# Nanobody substitutions against a cold-shock protein from Alphaproteobacteria

Target, the cold-shock protein (possibly one domain of it): MQKGNVAWFSAGKGFGFITPEGSSEDIYINIKIVRDAGFEALESGQAVGYETGEGQDGRPSVVKLTLL

Starting nanobody, numbered sequentially along the chain: QVQLQESGGGTVQPGGSLKLSCSAAPEAAKHLGTMGWFRQAPGQEREFVAGILLIVGDAYYADSVKGRFTISRDNAMNAVYLQMNSVKAEDTAVYYCAAMRRARYSDSEEDYDYWGQGTQVTVSS

All structures and binding effects here are computed estimates that only experiments could confirm.

## Design 1: L53→V

Binding was evaluated for L53→V, which was predicted to hurt it relative to the starting nanobody, the first reference. In CDR2, leucine packed against the target's W8. The shorter valine met the target's F17 instead, while the binder's framework M77 picked up target D57. Those contacts apparently did not make up for leaving the tryptophan, and leucine stayed.

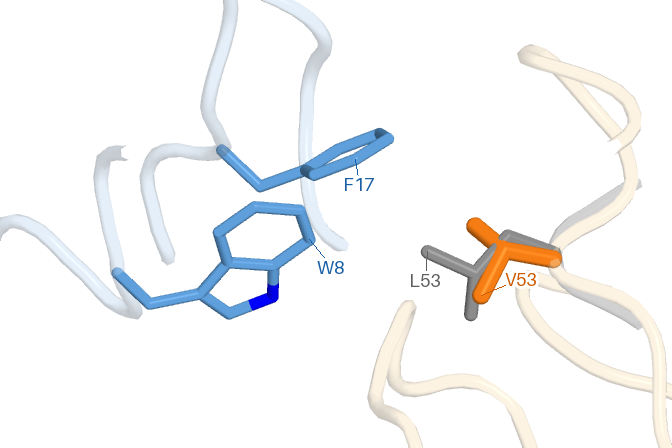
L53→V beside target W8 and F17, with the old side chain in gray, the new one in orange and target residues in blue. Throughout, dashed lines are the polar contacts of just the one model drawn; the description keeps to bonds found in a majority of the models.

## Design 2: K30→Y

The K30→Y mutant roughly preserved predicted binding. This CDR1 lysine only grazed the target's R59, whereas tyrosine lay against target G58 and R59 and hydrogen-bonded to the G58 backbone. The extra contacts brought no clear benefit, so the reference kept lysine.

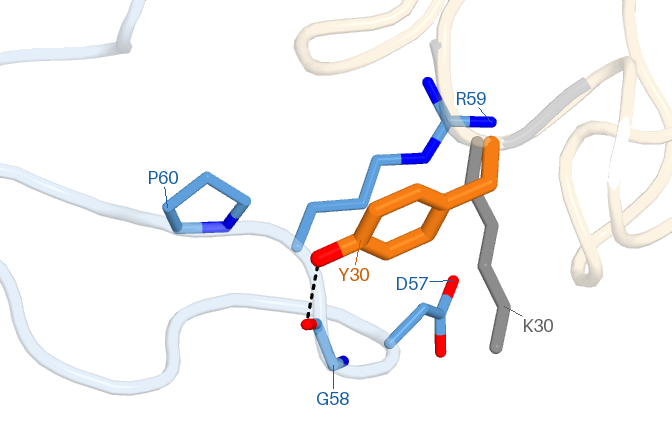
K30→Y with target D57, G58, R59 and P60.

## Design 3: D58→R

Predicted affinity following D58→R turned out far lower. The CDR2 aspartate formed a salt bridge with the target's K13, and arginine put a positive charge beside that same lysine. Turning attraction into repulsion was the likely cause, and the substitution was dropped.

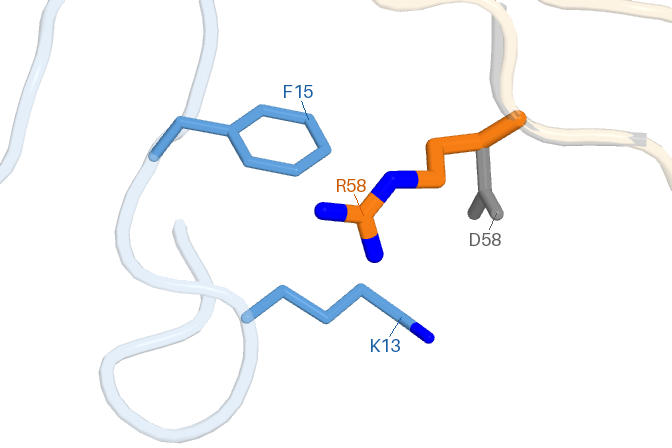
D58→R with target K13 and F15.

## Design 4: H31→Y

The computed outcome of H31→Y for engagement of the target was a loss. In CDR1, histidine both packed against and hydrogen-bonded to the target's E25, but tyrosine kept only the packing. The binder's R101 also stopped packing on E25, and its R102 lost a backbone hydrogen bond to target S24. The longer ring probably unsettled the fit along this target loop, so histidine remained.

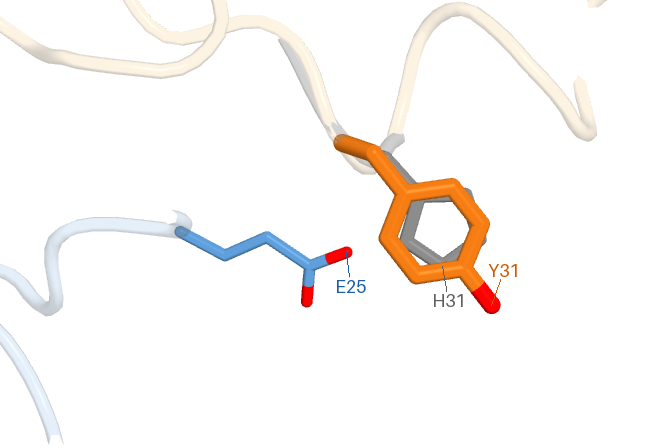
H31→Y with target E25.

## Design 5: R101→S

According to the prediction, R101→S made the binder better at holding the target. The CDR3 arginine had rested on the target's S24 and E25 and formed a salt bridge with E25, while serine simply packed against E25.

Losing a salt bridge would not by itself explain a gain. Possibly a small polar residue sat more comfortably against this loop than a long, flexible one, whose exposed charge pair may have been worth little in water. This design became the reference.

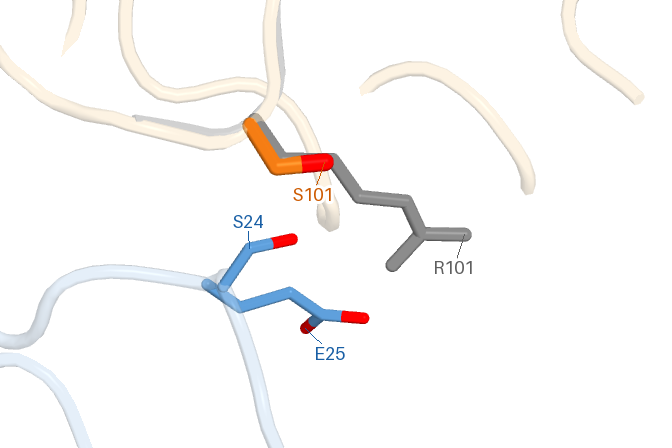
R101→S with target S24 and E25.

## Design 6: K30→L

Applied to this binder, K30→L was predicted to be detrimental. Lysine and leucine each hydrogen-bonded to the target's R59 through the binder's backbone, which needs no particular side chain. In the framework, N75 gained a hydrogen bond to target D57 and M77 lost its packing on R59. These small shifts offered no clear explanation, and the reference was unchanged.

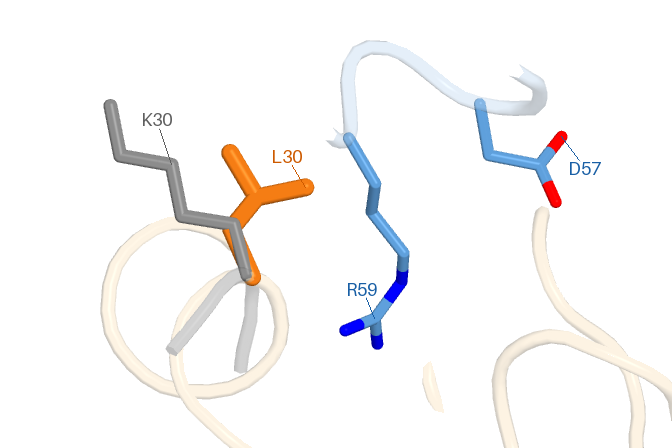
K30→L with target D57 and R59.

## Design 7: I55→Y

I55→Y was evaluated next and helped predicted binding. The CDR2 isoleucine already packed against the target's F17, Y28 and R59. Tyrosine kept all of that, extended to target G55 and Q56, and hydrogen-bonded to the Q56 backbone.

A broad ring suits a surface of aromatic side chains and arginine, and a hydroxyl can anchor its far end, which plausibly accounted for the gain. The new reference carried I55→Y/R101→S.

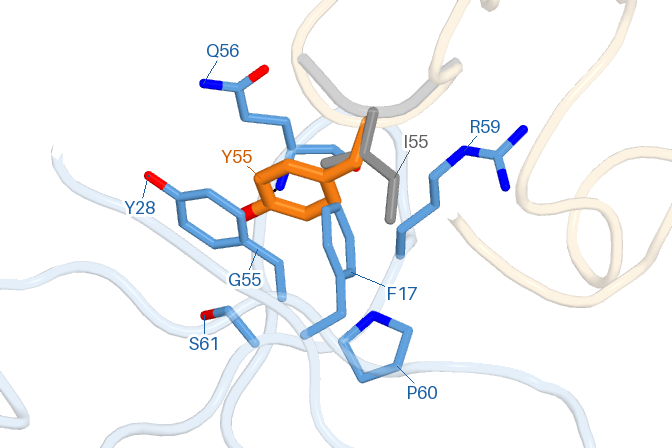
I55→Y with target F17, Y28, G55, Q56, R59, P60 and S61.

## Design 8: D58→S

In the D58→S mutant, computed binding held about steady. The salt bridge to the target's K13 disappeared and serine found no lasting partner, although the binder's R102 gained a hydrogen bond to target T19. Read alongside D58→R, this suggested that avoiding a positive charge near K13 mattered more than keeping the salt bridge. With nothing gained, aspartate stayed.

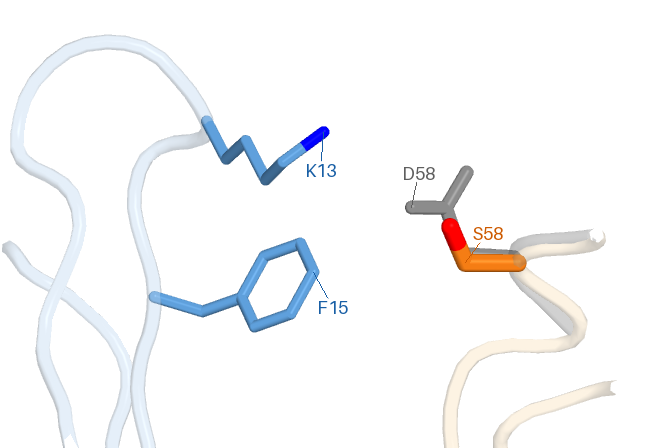
D58→S with target K13 and F15.

## Design 9: A103→V

Modelled affinity after A103→V came out lower. This CDR3 alanine packed on the target's F17 while its backbone hydrogen-bonded to target W8 and D26. Valine retained those interactions and added packing on D26. With the backbone held so close to the target, the branched side chain may have been crowded, and it brought nonpolar bulk against an acidic residue. Alanine was kept.

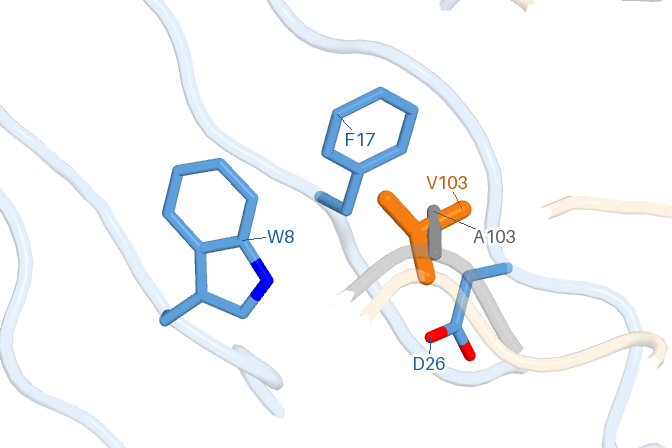
A103→V with target W8, F17 and D26.

## Design 10: K30→L

The predicted outcome of K30→L, now on the reference containing Y55, was essentially no change. Here lysine scarcely reached the target's R59, and the leucine variant made a backbone hydrogen bond to it. The same substitution had been unfavorable in design 6, so its effect may have depended on the background or on variation between predictions. It was not carried forward.

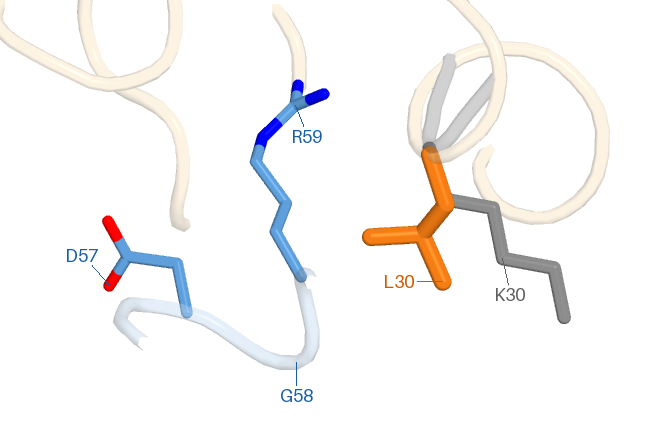
K30→L with target D57, G58 and R59.

## Design 11: L53→F

By the prediction, L53→F left the binder worse at holding the target. Phenylalanine packed on the target's W8 just as leucine had, and the binder's Y55 and D58 gained contacts with target S61 and F15, respectively. The contacts alone did not explain the loss. Since the smaller valine had also fared worse, leucine's size and shape seemed to suit this spot, and it was retained.

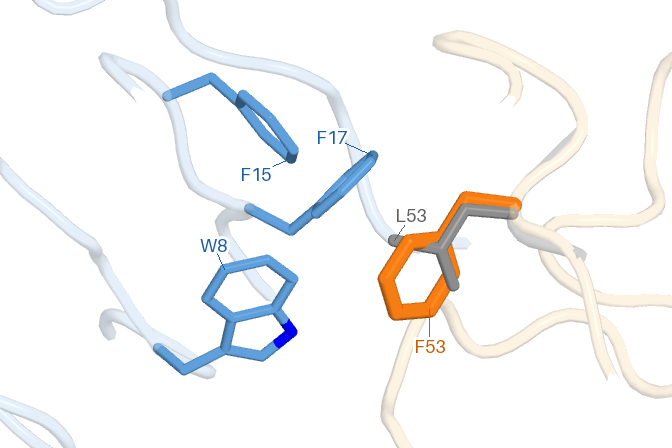
L53→F with target W8, F15 and F17.

## Design 12: A103→L

On this binder, A103→L was predicted to be strongly detrimental. Like valine, leucine kept the backbone hydrogen bonds to the target's W8 and D26 and packed on F17 and D26. This time the binder's Y55 lost target F17, which its L53 now touched, and its R102 lost the backbone hydrogen bond to target S24.

The penalty grew from valine to leucine, suggesting a tight space where extra bulk displaced neighboring contacts. The reference kept alanine.

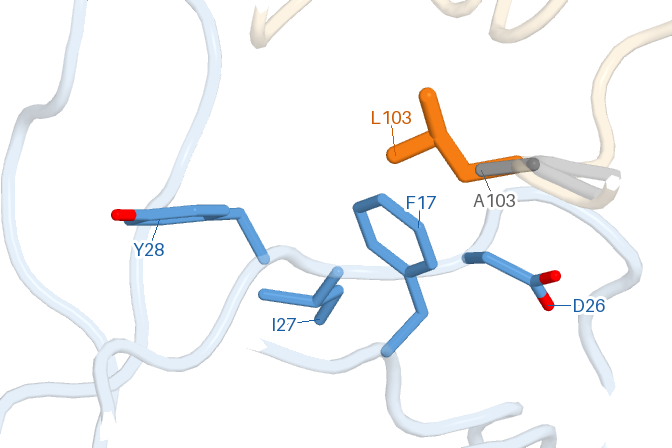
A103→L with target F17, D26, I27 and Y28.

## Design 13: L54→W

When binding was computed for L54→W, the substitution hurt. The CDR2 leucine made only glancing contact with the target's R59, whereas tryptophan packed against it. Meanwhile the binder's S101, which in this reference hydrogen-bonded to target S24 and its backbone, was reduced to packing there. Tryptophan may have altered how the binder's loops sat together, though that link was uncertain. It was not adopted.

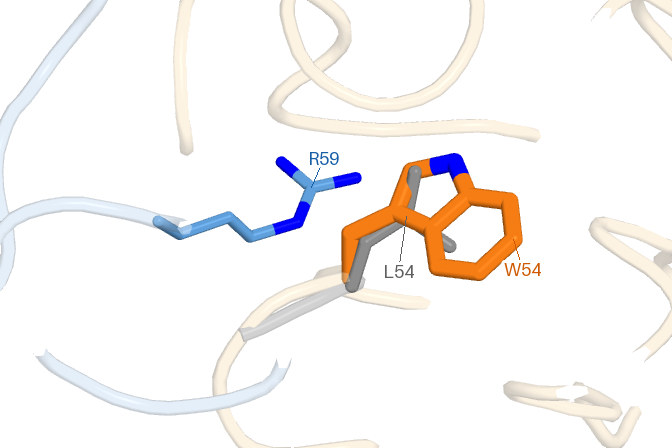
L54→W with target R59.

## Design 14: L32→W

The L32→W mutant showed about the same predicted binding as the reference. The CDR1 leucine's backbone hydrogen bond to the target's R59 gave way to a marginal contact, and the binder's S101 again traded its hydrogen bonding to target S24 for packing. Because that trade carried no evident cost here, it was unlikely to be the whole explanation for design 13. Leucine stayed in place.

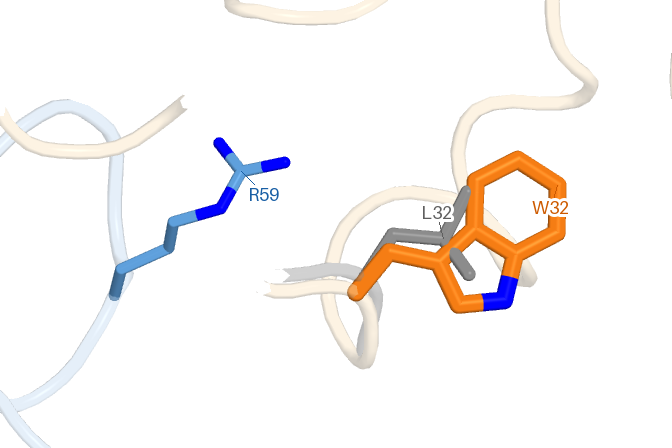
L32→W with target R59.

## Design 15: Y55→D

Computed affinity following Y55→D fell sharply. Tyrosine had spanned the target's F17, Y28, G55, Q56 and R59, but with aspartate the complex could not be modelled reliably, so no new contacts could be read. A short, charged side chain presumably could not cover the aromatic patch, even with the positive R59 nearby. Tyrosine was kept.

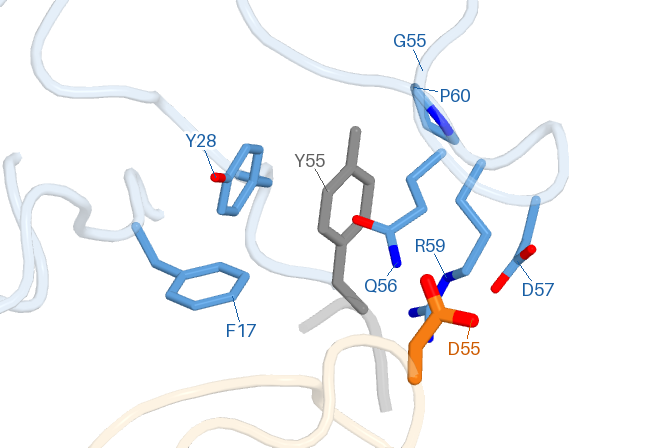
Y55→D with target F17, Y28, G55, Q56, D57, R59 and P60.

## Design 16: R102→Q

For predicted engagement of the target, R102→Q amounted to no real change. Glutamine lost the CDR3 arginine's packing on the target's S24 but preserved the hydrogen bond between their backbones. This position therefore appeared to contribute mainly through its main chain. The reference retained arginine.

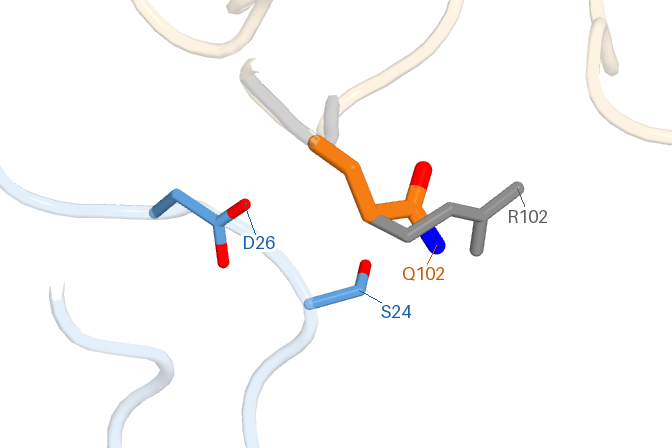
R102→Q with target S24 and D26.

## Design 17: Y55→L

According to the prediction, Y55→L made the binder much worse at holding the target. Leucine still packed on the target's F17 and R59, but it gave up Y28, G55 and Q56, along with the hydrogen bond to the Q56 backbone. Together with the original isoleucine, this suggested that hydrophobicity alone could not match tyrosine's reach, flat ring and hydroxyl. Tyrosine remained.

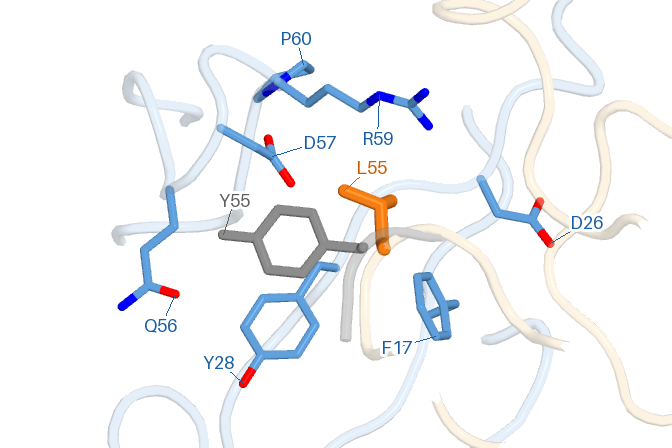
Y55→L with target F17, D26, Y28, Q56, D57, R59 and P60.

## Design 18: V56→W

Introduced into this binder, V56→W was predicted to be very damaging to binding. The CDR2 valine nestled against the target's F15 and Y28, whereas the tryptophan variant yielded no trustworthy binding arrangement. The large ring system may simply not have fitted where valine did, although no contacts were available to confirm that. The substitution was discarded.

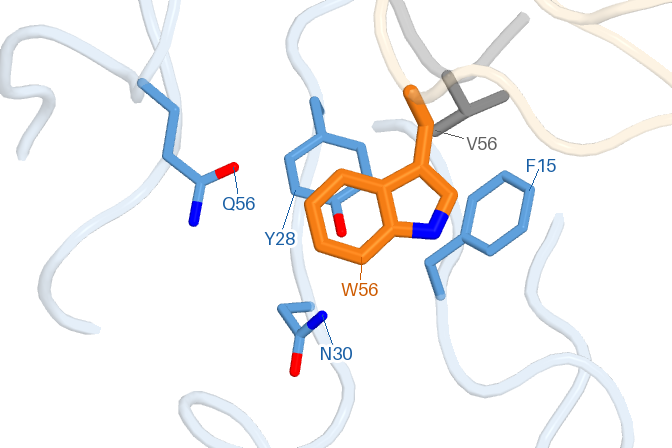
V56→W with target F15, Y28, N30 and Q56.

## Design 19: L54→G

Binding was modelled for L54→G, which hurt it badly. Leucine and glycine alike barely reached the target's R59, and the only other change was a new hydrogen bond from the binder's R102 to target T19, so the contacts did not account for the loss.

As tryptophan had also been unfavorable, leucine may have supported the shape of CDR2, positioning the binder's L53, Y55 and V56. Glycine would remove that support and add flexibility. The reference stayed as it was.

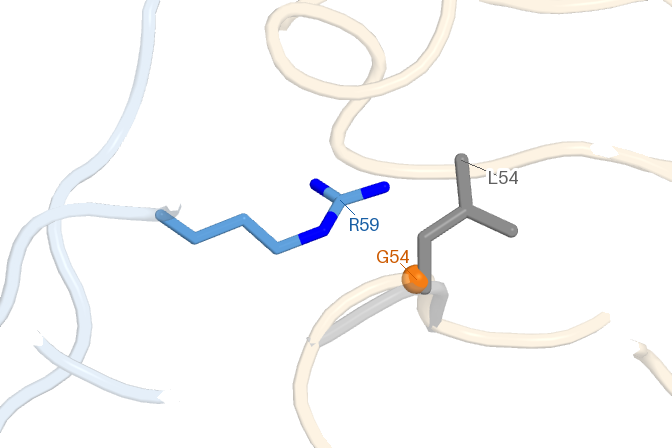
L54→G with target R59.

## The resulting nanobody

The best design overall was design 7, carrying I55→Y/R101→S. Its predicted binding was far better than that of the starting nanobody, and its interface was modelled with confidence.

Final sequence: QVQLQESGGGTVQPGGSLKLSCSAAPEAAKHLGTMGWFRQAPGQEREFVAGILLYVGDAYYADSVKGRFTISRDNAMNAVYLQMNSVKAEDTAVYYCAAMSRARYSDSEEDYDYWGQGTQVTVSS

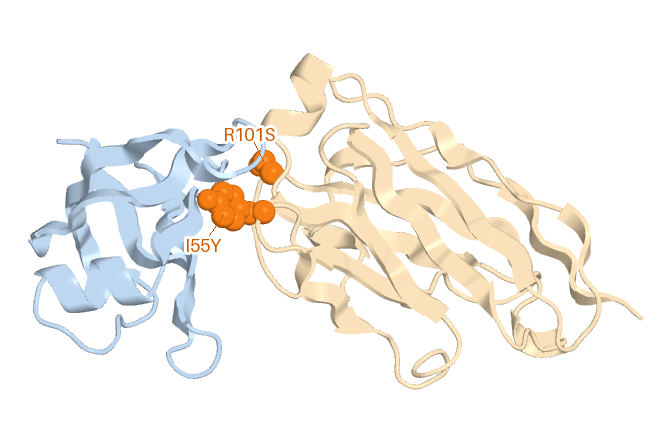
The whole final complex, with the target in pale blue, the binder in pale orange and the side chains that differ from the start as orange spheres.

## What this target wants from a binder

The predictions favored a close fit over the aromatic residues on the target's strands, supplied largely by CDR2. Binder position 55 did best with tyrosine, covering target F17, Y28 and R59 and bonding to the Q56 backbone. Around it, they favored moderate aliphatic side chains: the binder's L53 on target W8, V56 on target F15 and Y28, and L54 as a probable loop support.

In CDR3, they favored small residues, with serine at 101 against target S24 and E25, and alanine at 103, where the backbone bonded to target W8 and D26. The binder's H31 was preferred over tyrosine beside target E25. Its Y105, against target W8 and K13, and framework N75, against target D57, also contributed contacts but were never varied. Binder positions 30, 32 and 102 were more tolerant, though no replacement improved them, and 58 accepted either aspartate or serine.

The predictions argued against a positive charge facing target K13, extra bulk at binder position 103, tryptophan at 56, glycine or tryptophan at 54, and an aliphatic or acidic residue in place of Y55. Added contacts were not enough by themselves, since several larger side chains touched more of the target without improving computed binding.